Interface mutations in a minibinder against bacterial tRNA-specific adenosine deaminase

The binder covers a largely helical surface of bacterial tRNA-specific adenosine deaminase, formed by segments near the two ends of the target chain. Alanine, leucine and methionine side chains make up a nonpolar centre, bordered by charged residues.

Target sequence: MISANQQRIDAGYMAQALELAKRAGESDEVPVGALVVLSGQVLGVGYNRCIIDHDPCGHAEVLALQAAAKKLQSSRLDGATLYVTLEPCLMCCGALLQARVARLVFGAREPRTGGVVSIHEALRLHGVDHHIAVTEGVAADEAALMMQLFFQRRR

Starting binder, 90 residues: HREREELEEEMRELFEMARIVVEERGEEDIEPKVVALLFVIMLSSNEELVREFLRRLRDFLERLEAGDVDDPEEELREIRADFREAVRRQ

A model of the two together, with the target as the first chain:
Amino acid sequence: MISANQQRIDAGYMAQALELAKRAGESDEVPVGALVVLSGQVLGVGYNRCIIDHDPCGHAEVLALQAAAKKLQSSRLDGATLYVTLEPCLMCCGALLQARVARLVFGAREPRTGGVVSIHEALRLHGVDHHIAVTEGVAADEAALMMQLFFQRRR
Amino acid sequence: HREREELEEEMRELFEMARIVVEERGEEDIEPKVVALLFVIMLSSNEELVREFLRRLRDFLERLEAGDVDDPEEELREIRADFREAVRRQ
Repeated sequence: MISANQQRIDAGYMAQALELAKRAGESDEVPVGALVVLSGQVLGVGYNRCIIDHDPCGHAEVLALQAAAKKLQSSRLDGATLYVTLEPCLMCCGALLQARVARLVFGAREPRTGGVVSIHEALRLHGVDHHIAVTEGVAADEAALMMQLFFQRRR
Repeated sequence: HREREELEEEMRELFEMARIVVEERGEEDIEPKVVALLFVIMLSSNEELVREFLRRLRDFLERLEAGDVDDPEEELREIRADFREAVRRQ
């Protein structure tokens, strides 16, 4: 169980991730936002841009990791926490492992594609040599509502 | 779109109100939840619904600042549940 102080910190960063998710939704992208934090400093942010950038890998998590890596001038983000509004898919779990982040905090589960707890346990696959601590469910209801709002705008 | 800009400005006013409530009442756990709910509400394209729920959050924050809310967590959960239901109906 994480401390009450850490729970409050996590909630604050997840609210920032939800702002990024809102930006994605306003651009007709799936509303997912992410940020990378190290030592109390936000090093990189991202929101879903697959359609805008014509990039099948343009997920919030990947973009946040890339921005943080550029800021640190390093491909390794040792000690960093990634906050993301929606459970990472298999691709993003691989990106997290490659970047060697220490901790993942996510909001809502994604039952169709979620790679952490839903359809895979990708961070715990055989041969994985790096441990990422996981906290789930932070602002989960808000994250799920954003997804619902986005997909319910059907014609 | 002029109306959407006014709603965004009201959202920012509510952010400031939430910050003031934390400073005055020590409700540190409530602020990020209010902020998260504000971002969700503002993603709705139904401006009537957005106005309704911004008013509800303003009333909640004003009463919270005044010390007139018995269970802030429960009331915030109710506002969120009502918003979820309203979204389901559209």

Binder helix 2 lies across target A11, A15, L18, L145 and M146, while helix 4 covers target L145 and L149. At the border, binder E8, E28 and R80 form salt bridges with target K22, R8 and the D141/E142 pair, respectively. All structures and effects described here come from computation, not from experiment. Each mutant is compared with the template, the best design up to that point.

(1) A36L+L37R+S44G is predicted to be severely damaging. In the template, binder A36 rests against target E142, whereas L37 and S44 only graze the target. The mutant cannot be placed reliably, so its contacts are unknown. Crowding by the larger side chain at position 36 is one possible cause.

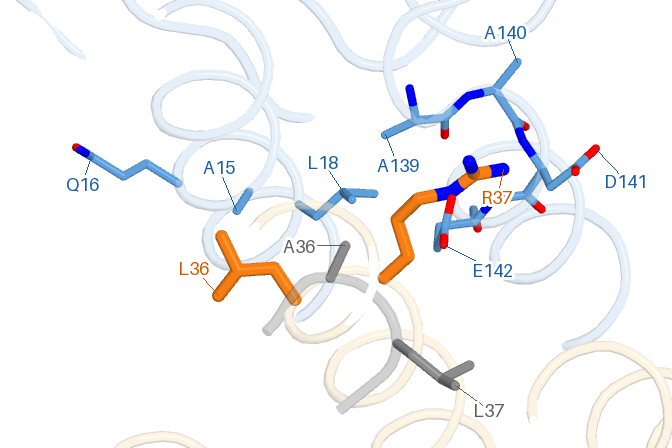
A36L and L37R overlaid on the template pose, with old side chains in gray, new ones in orange and target residues, including A15, L18 and E142, in blue. In every panel, a dashed line is a polar contact in that particular model; some don't hold up in repeat predictions, and the text doesn't count them.

(2) With E28Q+S45N+R80H, predicted binding is much weaker. Binder E28 and R80 normally pair with opposite charges on target R8 and D141/E142, while loop residue S45 hardly reaches the target. No dependable pose emerges, plausibly because glutamine and a mostly neutral histidine cannot sustain those salt bridges.

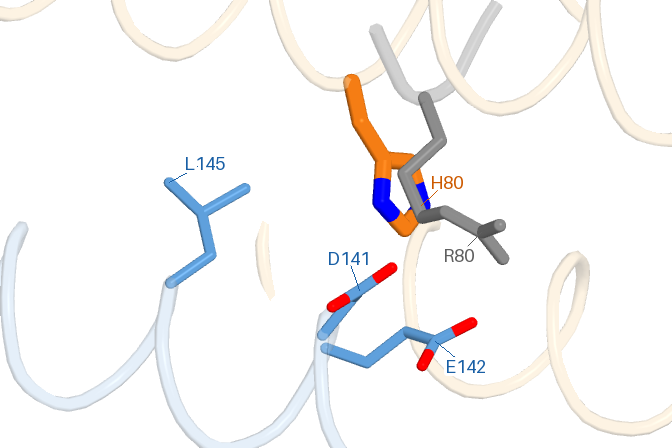
R80H beside target D141, E142 and L145.

(3) F39I+R80N is computed to be strongly unfavorable. Binder F39 packs against target L18, E19 and K22, which isoleucine merely brushes. N80 offers a hydrogen bond to target E142 in place of arginine's salt bridges, and binder E8 loses its bridge to target K22. Looser packing and lost charge pairing probably both contribute.

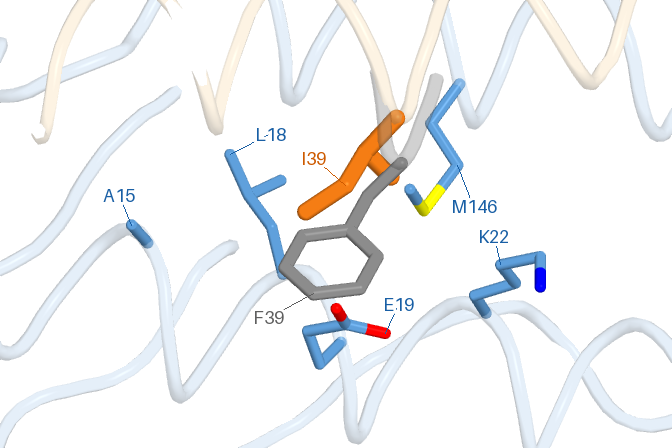
F39I with target L18, E19 and K22.

(4) V35H+F39V+R80K is predicted to be advantageous and becomes the template. On helix 2, H35 keeps the contact with target A15 and adds a hydrogen bond to E19, while the compact V39 still covers target L18, E19 and K22. K80 preserves the salt bridges to target D141 and E142, and binder F83 and V87 gain contact with target L145, although M42 and L43 draw away from target K22. The new hydrogen bond and closer helix 4 packing may explain the gain, but no mutation can be credited alone.

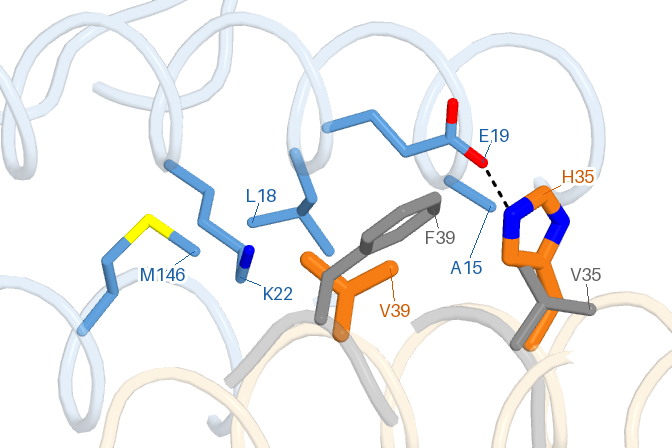
F39V and V35H facing target A15, L18, E19 and K22.

(5) For M42T+L43A, predicted binding is much stronger, and both mutations are carried forward. Binder M42, on helix 2, scarcely meets target K22, whereas threonine hydrogen-bonds to it. L43 lies against target M146 and L149, and alanine instead contacts K22 and M146. Together the mutations appear to engage the lysine better, with a hydroxyl suited to its polar character and a methyl group suited to its aliphatic stem.

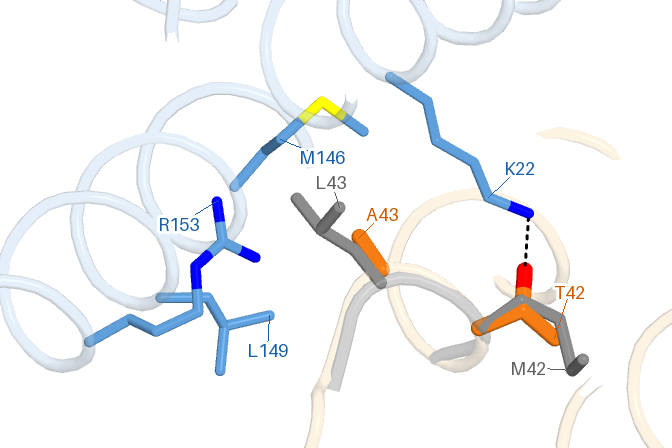
L43A and M42T near target K22, M146 and L149.

(6) E8W+V87N is computed to be highly unfavorable. The template's E8, on helix 1, pairs with target K22, and its V87 sits against target L145, Q148 and L149. The mutant has no trustworthy pose. Removing a complementary charge while putting a polar amide against leucines could account for this.

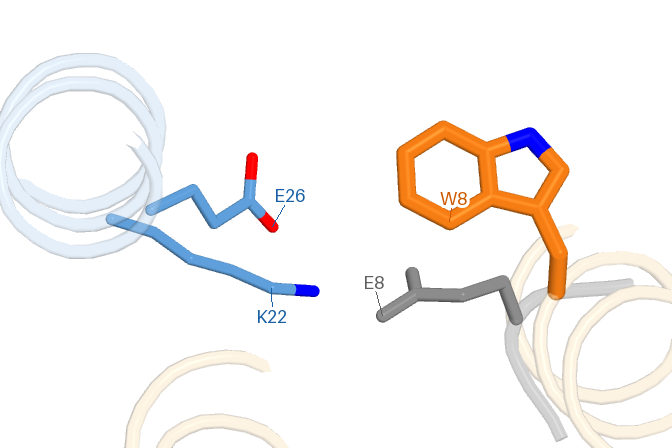
E8W superimposed on the template pose, with target K22 and E26.

(7) Predicted binding is weaker for E28W+P32D+Q90W. W28 gives up the salt bridge to target R8 without finding a stable partner, and W90, at the binder's end, loses the hydrogen bond to target Q152. D32 retains proline's contact with target A11 and adds G12, but neither can balance its charge. The added bulk seems not to repay the lost polar interactions.

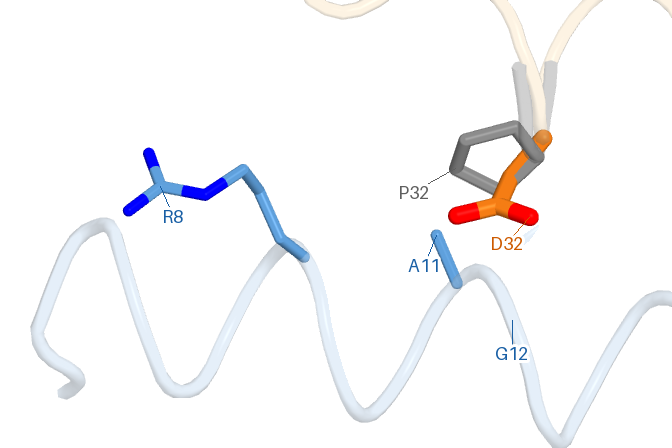
P32D next to target R8, A11 and G12.

(8) V39Y+T42Q is predicted to be damaging. Tyrosine extends valine's contacts to target A15, but binder H35 loses its own contact there. Q42 touches target K22 without threonine's hydrogen bond, and the salt bridge from binder E8 also disappears. The larger side chains apparently disturb the arrangement around this lysine.

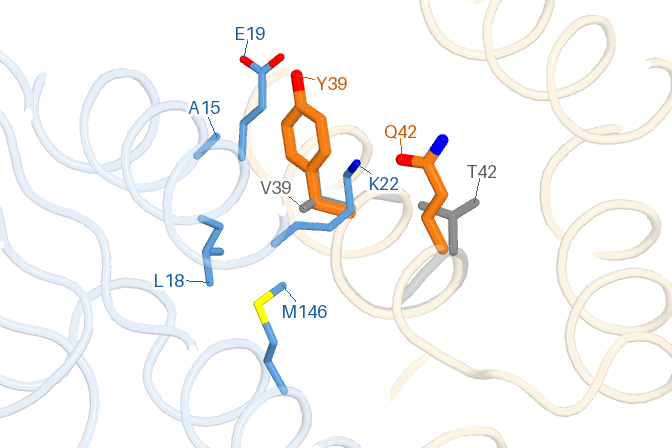
V39Y and T42Q with target A15, L18, E19 and K22.

(9) S44G+K80E+R84E makes predicted binding far weaker. In the template, loop residue S44 touches target L149, K80 pairs with target D141 and E142, and R84 also pairs with D141. The mutant cannot be positioned with confidence. Repulsion is a likely reason, since the glutamates would face an acidic patch.

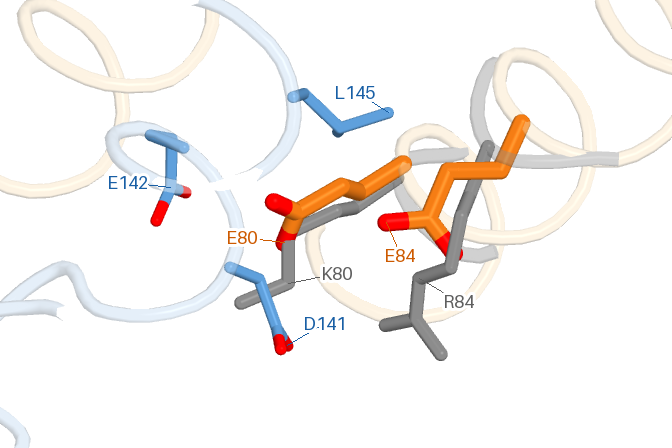
K80E and R84E laid onto the template pose, opposite target D141, E142 and L145.

(10) E28Y+D29E is predicted to be tolerated, with essentially no change, and the template is retained. Y28 loses the salt bridge but still lies against target R8, which binder position 29 only skims as either acid. An aromatic ring against arginine may compensate for the missing charge pair, although tryptophan makes no such lasting contact in mutant 7.

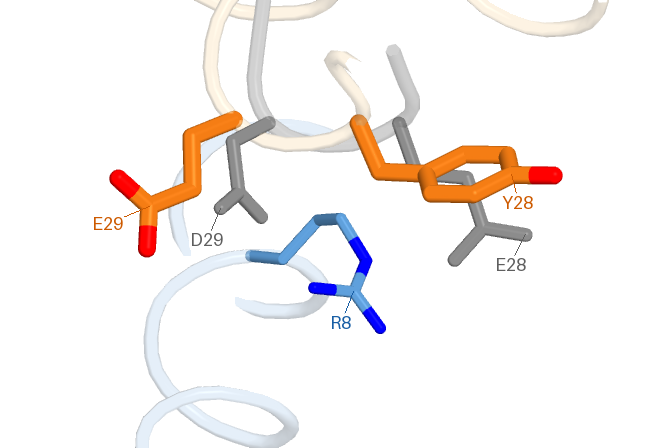
E28Y and D29E beside target R8.

(11) D29W+A36R is computed to be very unfavorable. Binder D29 is marginal to the interface, whereas A36 sits directly against target E142. Arginine might seem a natural partner for that glutamate, yet no reliable pose results, suggesting that space at position 36 matters more than charge.

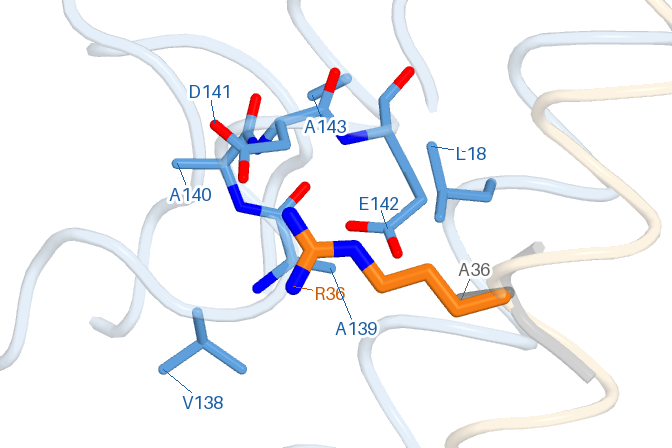
A36R overlaid on the template pose, among target L18, A139, D141 and E142.

(12) E8Q+K80R+F83Y is predicted to be severely damaging. Q8 lacks the charge that pairs with target K22, and Y83 adds a hydroxyl to a ring that rests on target L145. The mutant's placement is uncertain, but these are likelier causes than R80, which bridges to target D141 and E142 in the starting design.

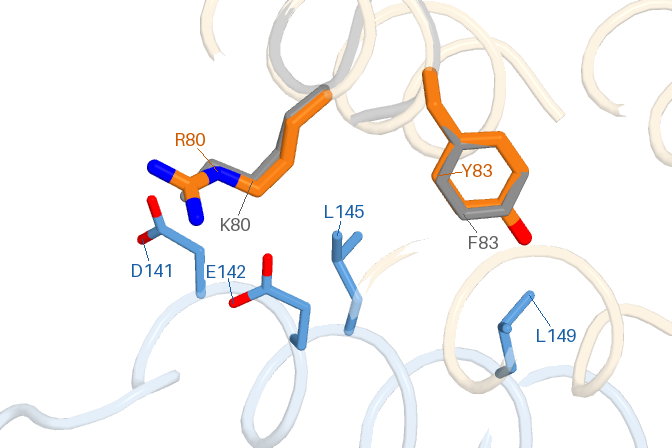
K80R and F83Y placed on the template pose, with target D141, E142, L145 and L149.

(13) With E28W+A36H+F83V, predicted binding is far weaker. The mutations remove the charge facing target R8, enlarge the residue against E142 and shorten the one covering L145. Without a credible pose their effects cannot be separated, though crowding at binder position 36 again fits.

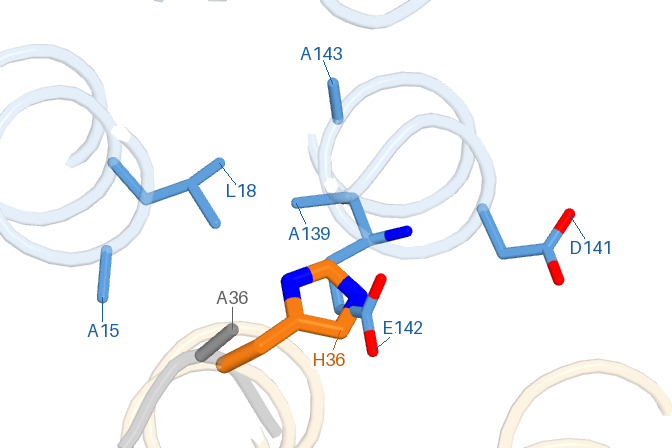
A36H superimposed on the template pose, near target A15, L18, A139 and E142.

(14) A43F+R84I leaves predicted binding about the same and is not carried forward. F43 keeps alanine's contacts, adds target G25, L149, F150 and R153, and makes a backbone hydrogen bond with R153. I84 lies against target D141 and L145 but forfeits the salt bridge to D141. A gain and a loss may cancel, or both mutations may be nearly neutral. Either way, position 43 can accommodate a large ring.

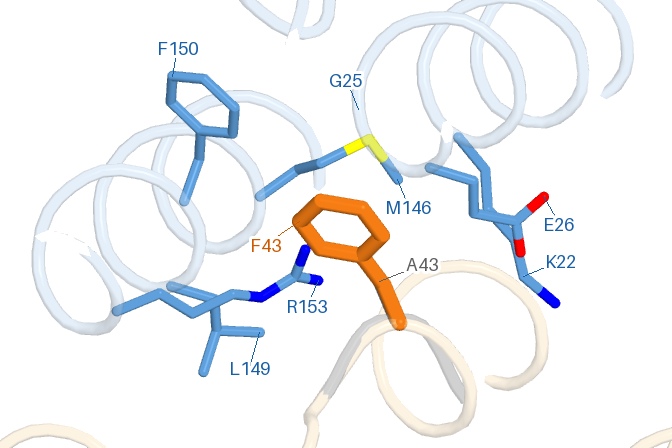
A43F with target K22, M146, L149, F150 and R153.

(15) E8D+A36K+F83I is computed to be strongly unfavorable. D8 maintains the salt bridge to target K22, while I83 nearly loses phenylalanine's contact with target L145. K36 reaches beyond target E142 to A15, L18 and A139. These extra contacts may be costly, because they bring a long, charged side chain among nonpolar residues.

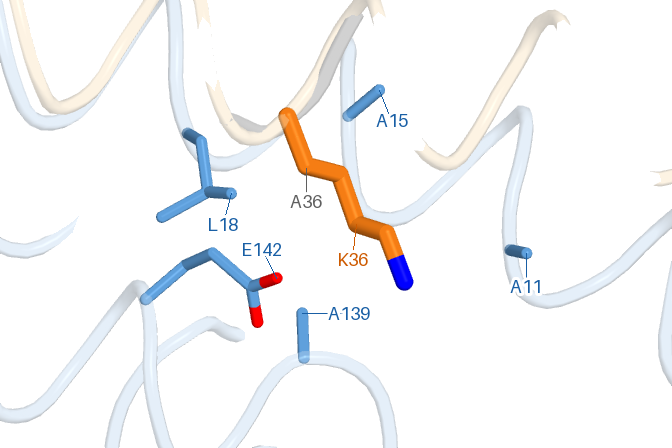
A36K among target A15, L18, A139 and E142.

(16) For E8D+A43L, predicted binding is weaker. The shorter D8 now falls almost out of reach of target K22, losing the salt bridge. L43 keeps alanine's contact with target M146 but not with K22, and binder V40 parts from M146. Since phenylalanine is tolerated in mutant 14, any penalty from leucine probably reflects shape more than size.

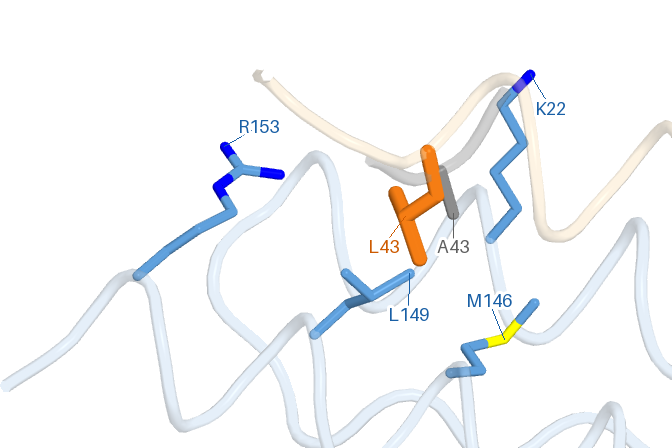
A43L near target K22, M146 and L149.

The best design is mutant 5, which carries V35H+F39V+M42T+L43A+R80K and has much stronger predicted binding than the starting binder.

Final sequence: HREREELEEEMRELFEMARIVVEERGEEDIEPKVHALLVVITASSNEELVREFLRRLRDFLERLEAGDVDDPEEELREIKADFREAVRRQ

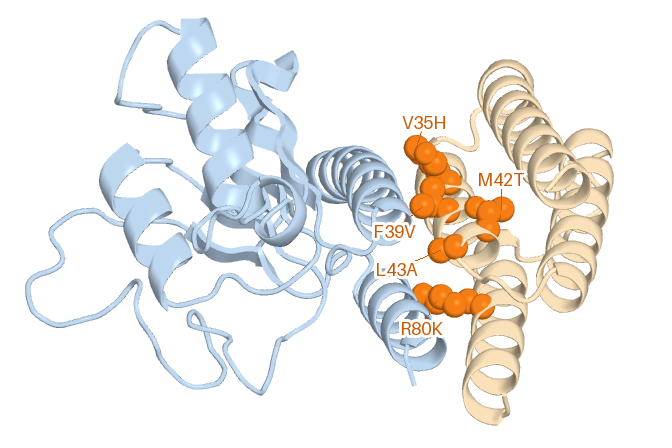
The final complex, with the target in pale blue, the binder in pale orange and the side chains that differ from the start as orange spheres.

Against this target, the predictions favor close nonpolar packing bordered by complementary polar groups. On binder helix 2, they favor a small A36 against target E142, a compact V39 over L18, and V40 on L145 and M146, with hydrogen bonds from binder H35 and T42 to target E19 and K22. Position 43 suits alanine and can accept phenylalanine. On helix 4, they favor nonpolar F83 and V87 over target L145, and positive residues at 80 and 84 facing the D141/E142 patch. Binder E8 and E28 complement target K22 and R8, although tyrosine can serve at 28. Because the mutations occur in combination, the features to avoid remain inferences: bulk at binder position 36, loss of positive charge at 80, smaller or more polar residues at 83, a polar residue at 87, and changes that loosen the contacts around target K22.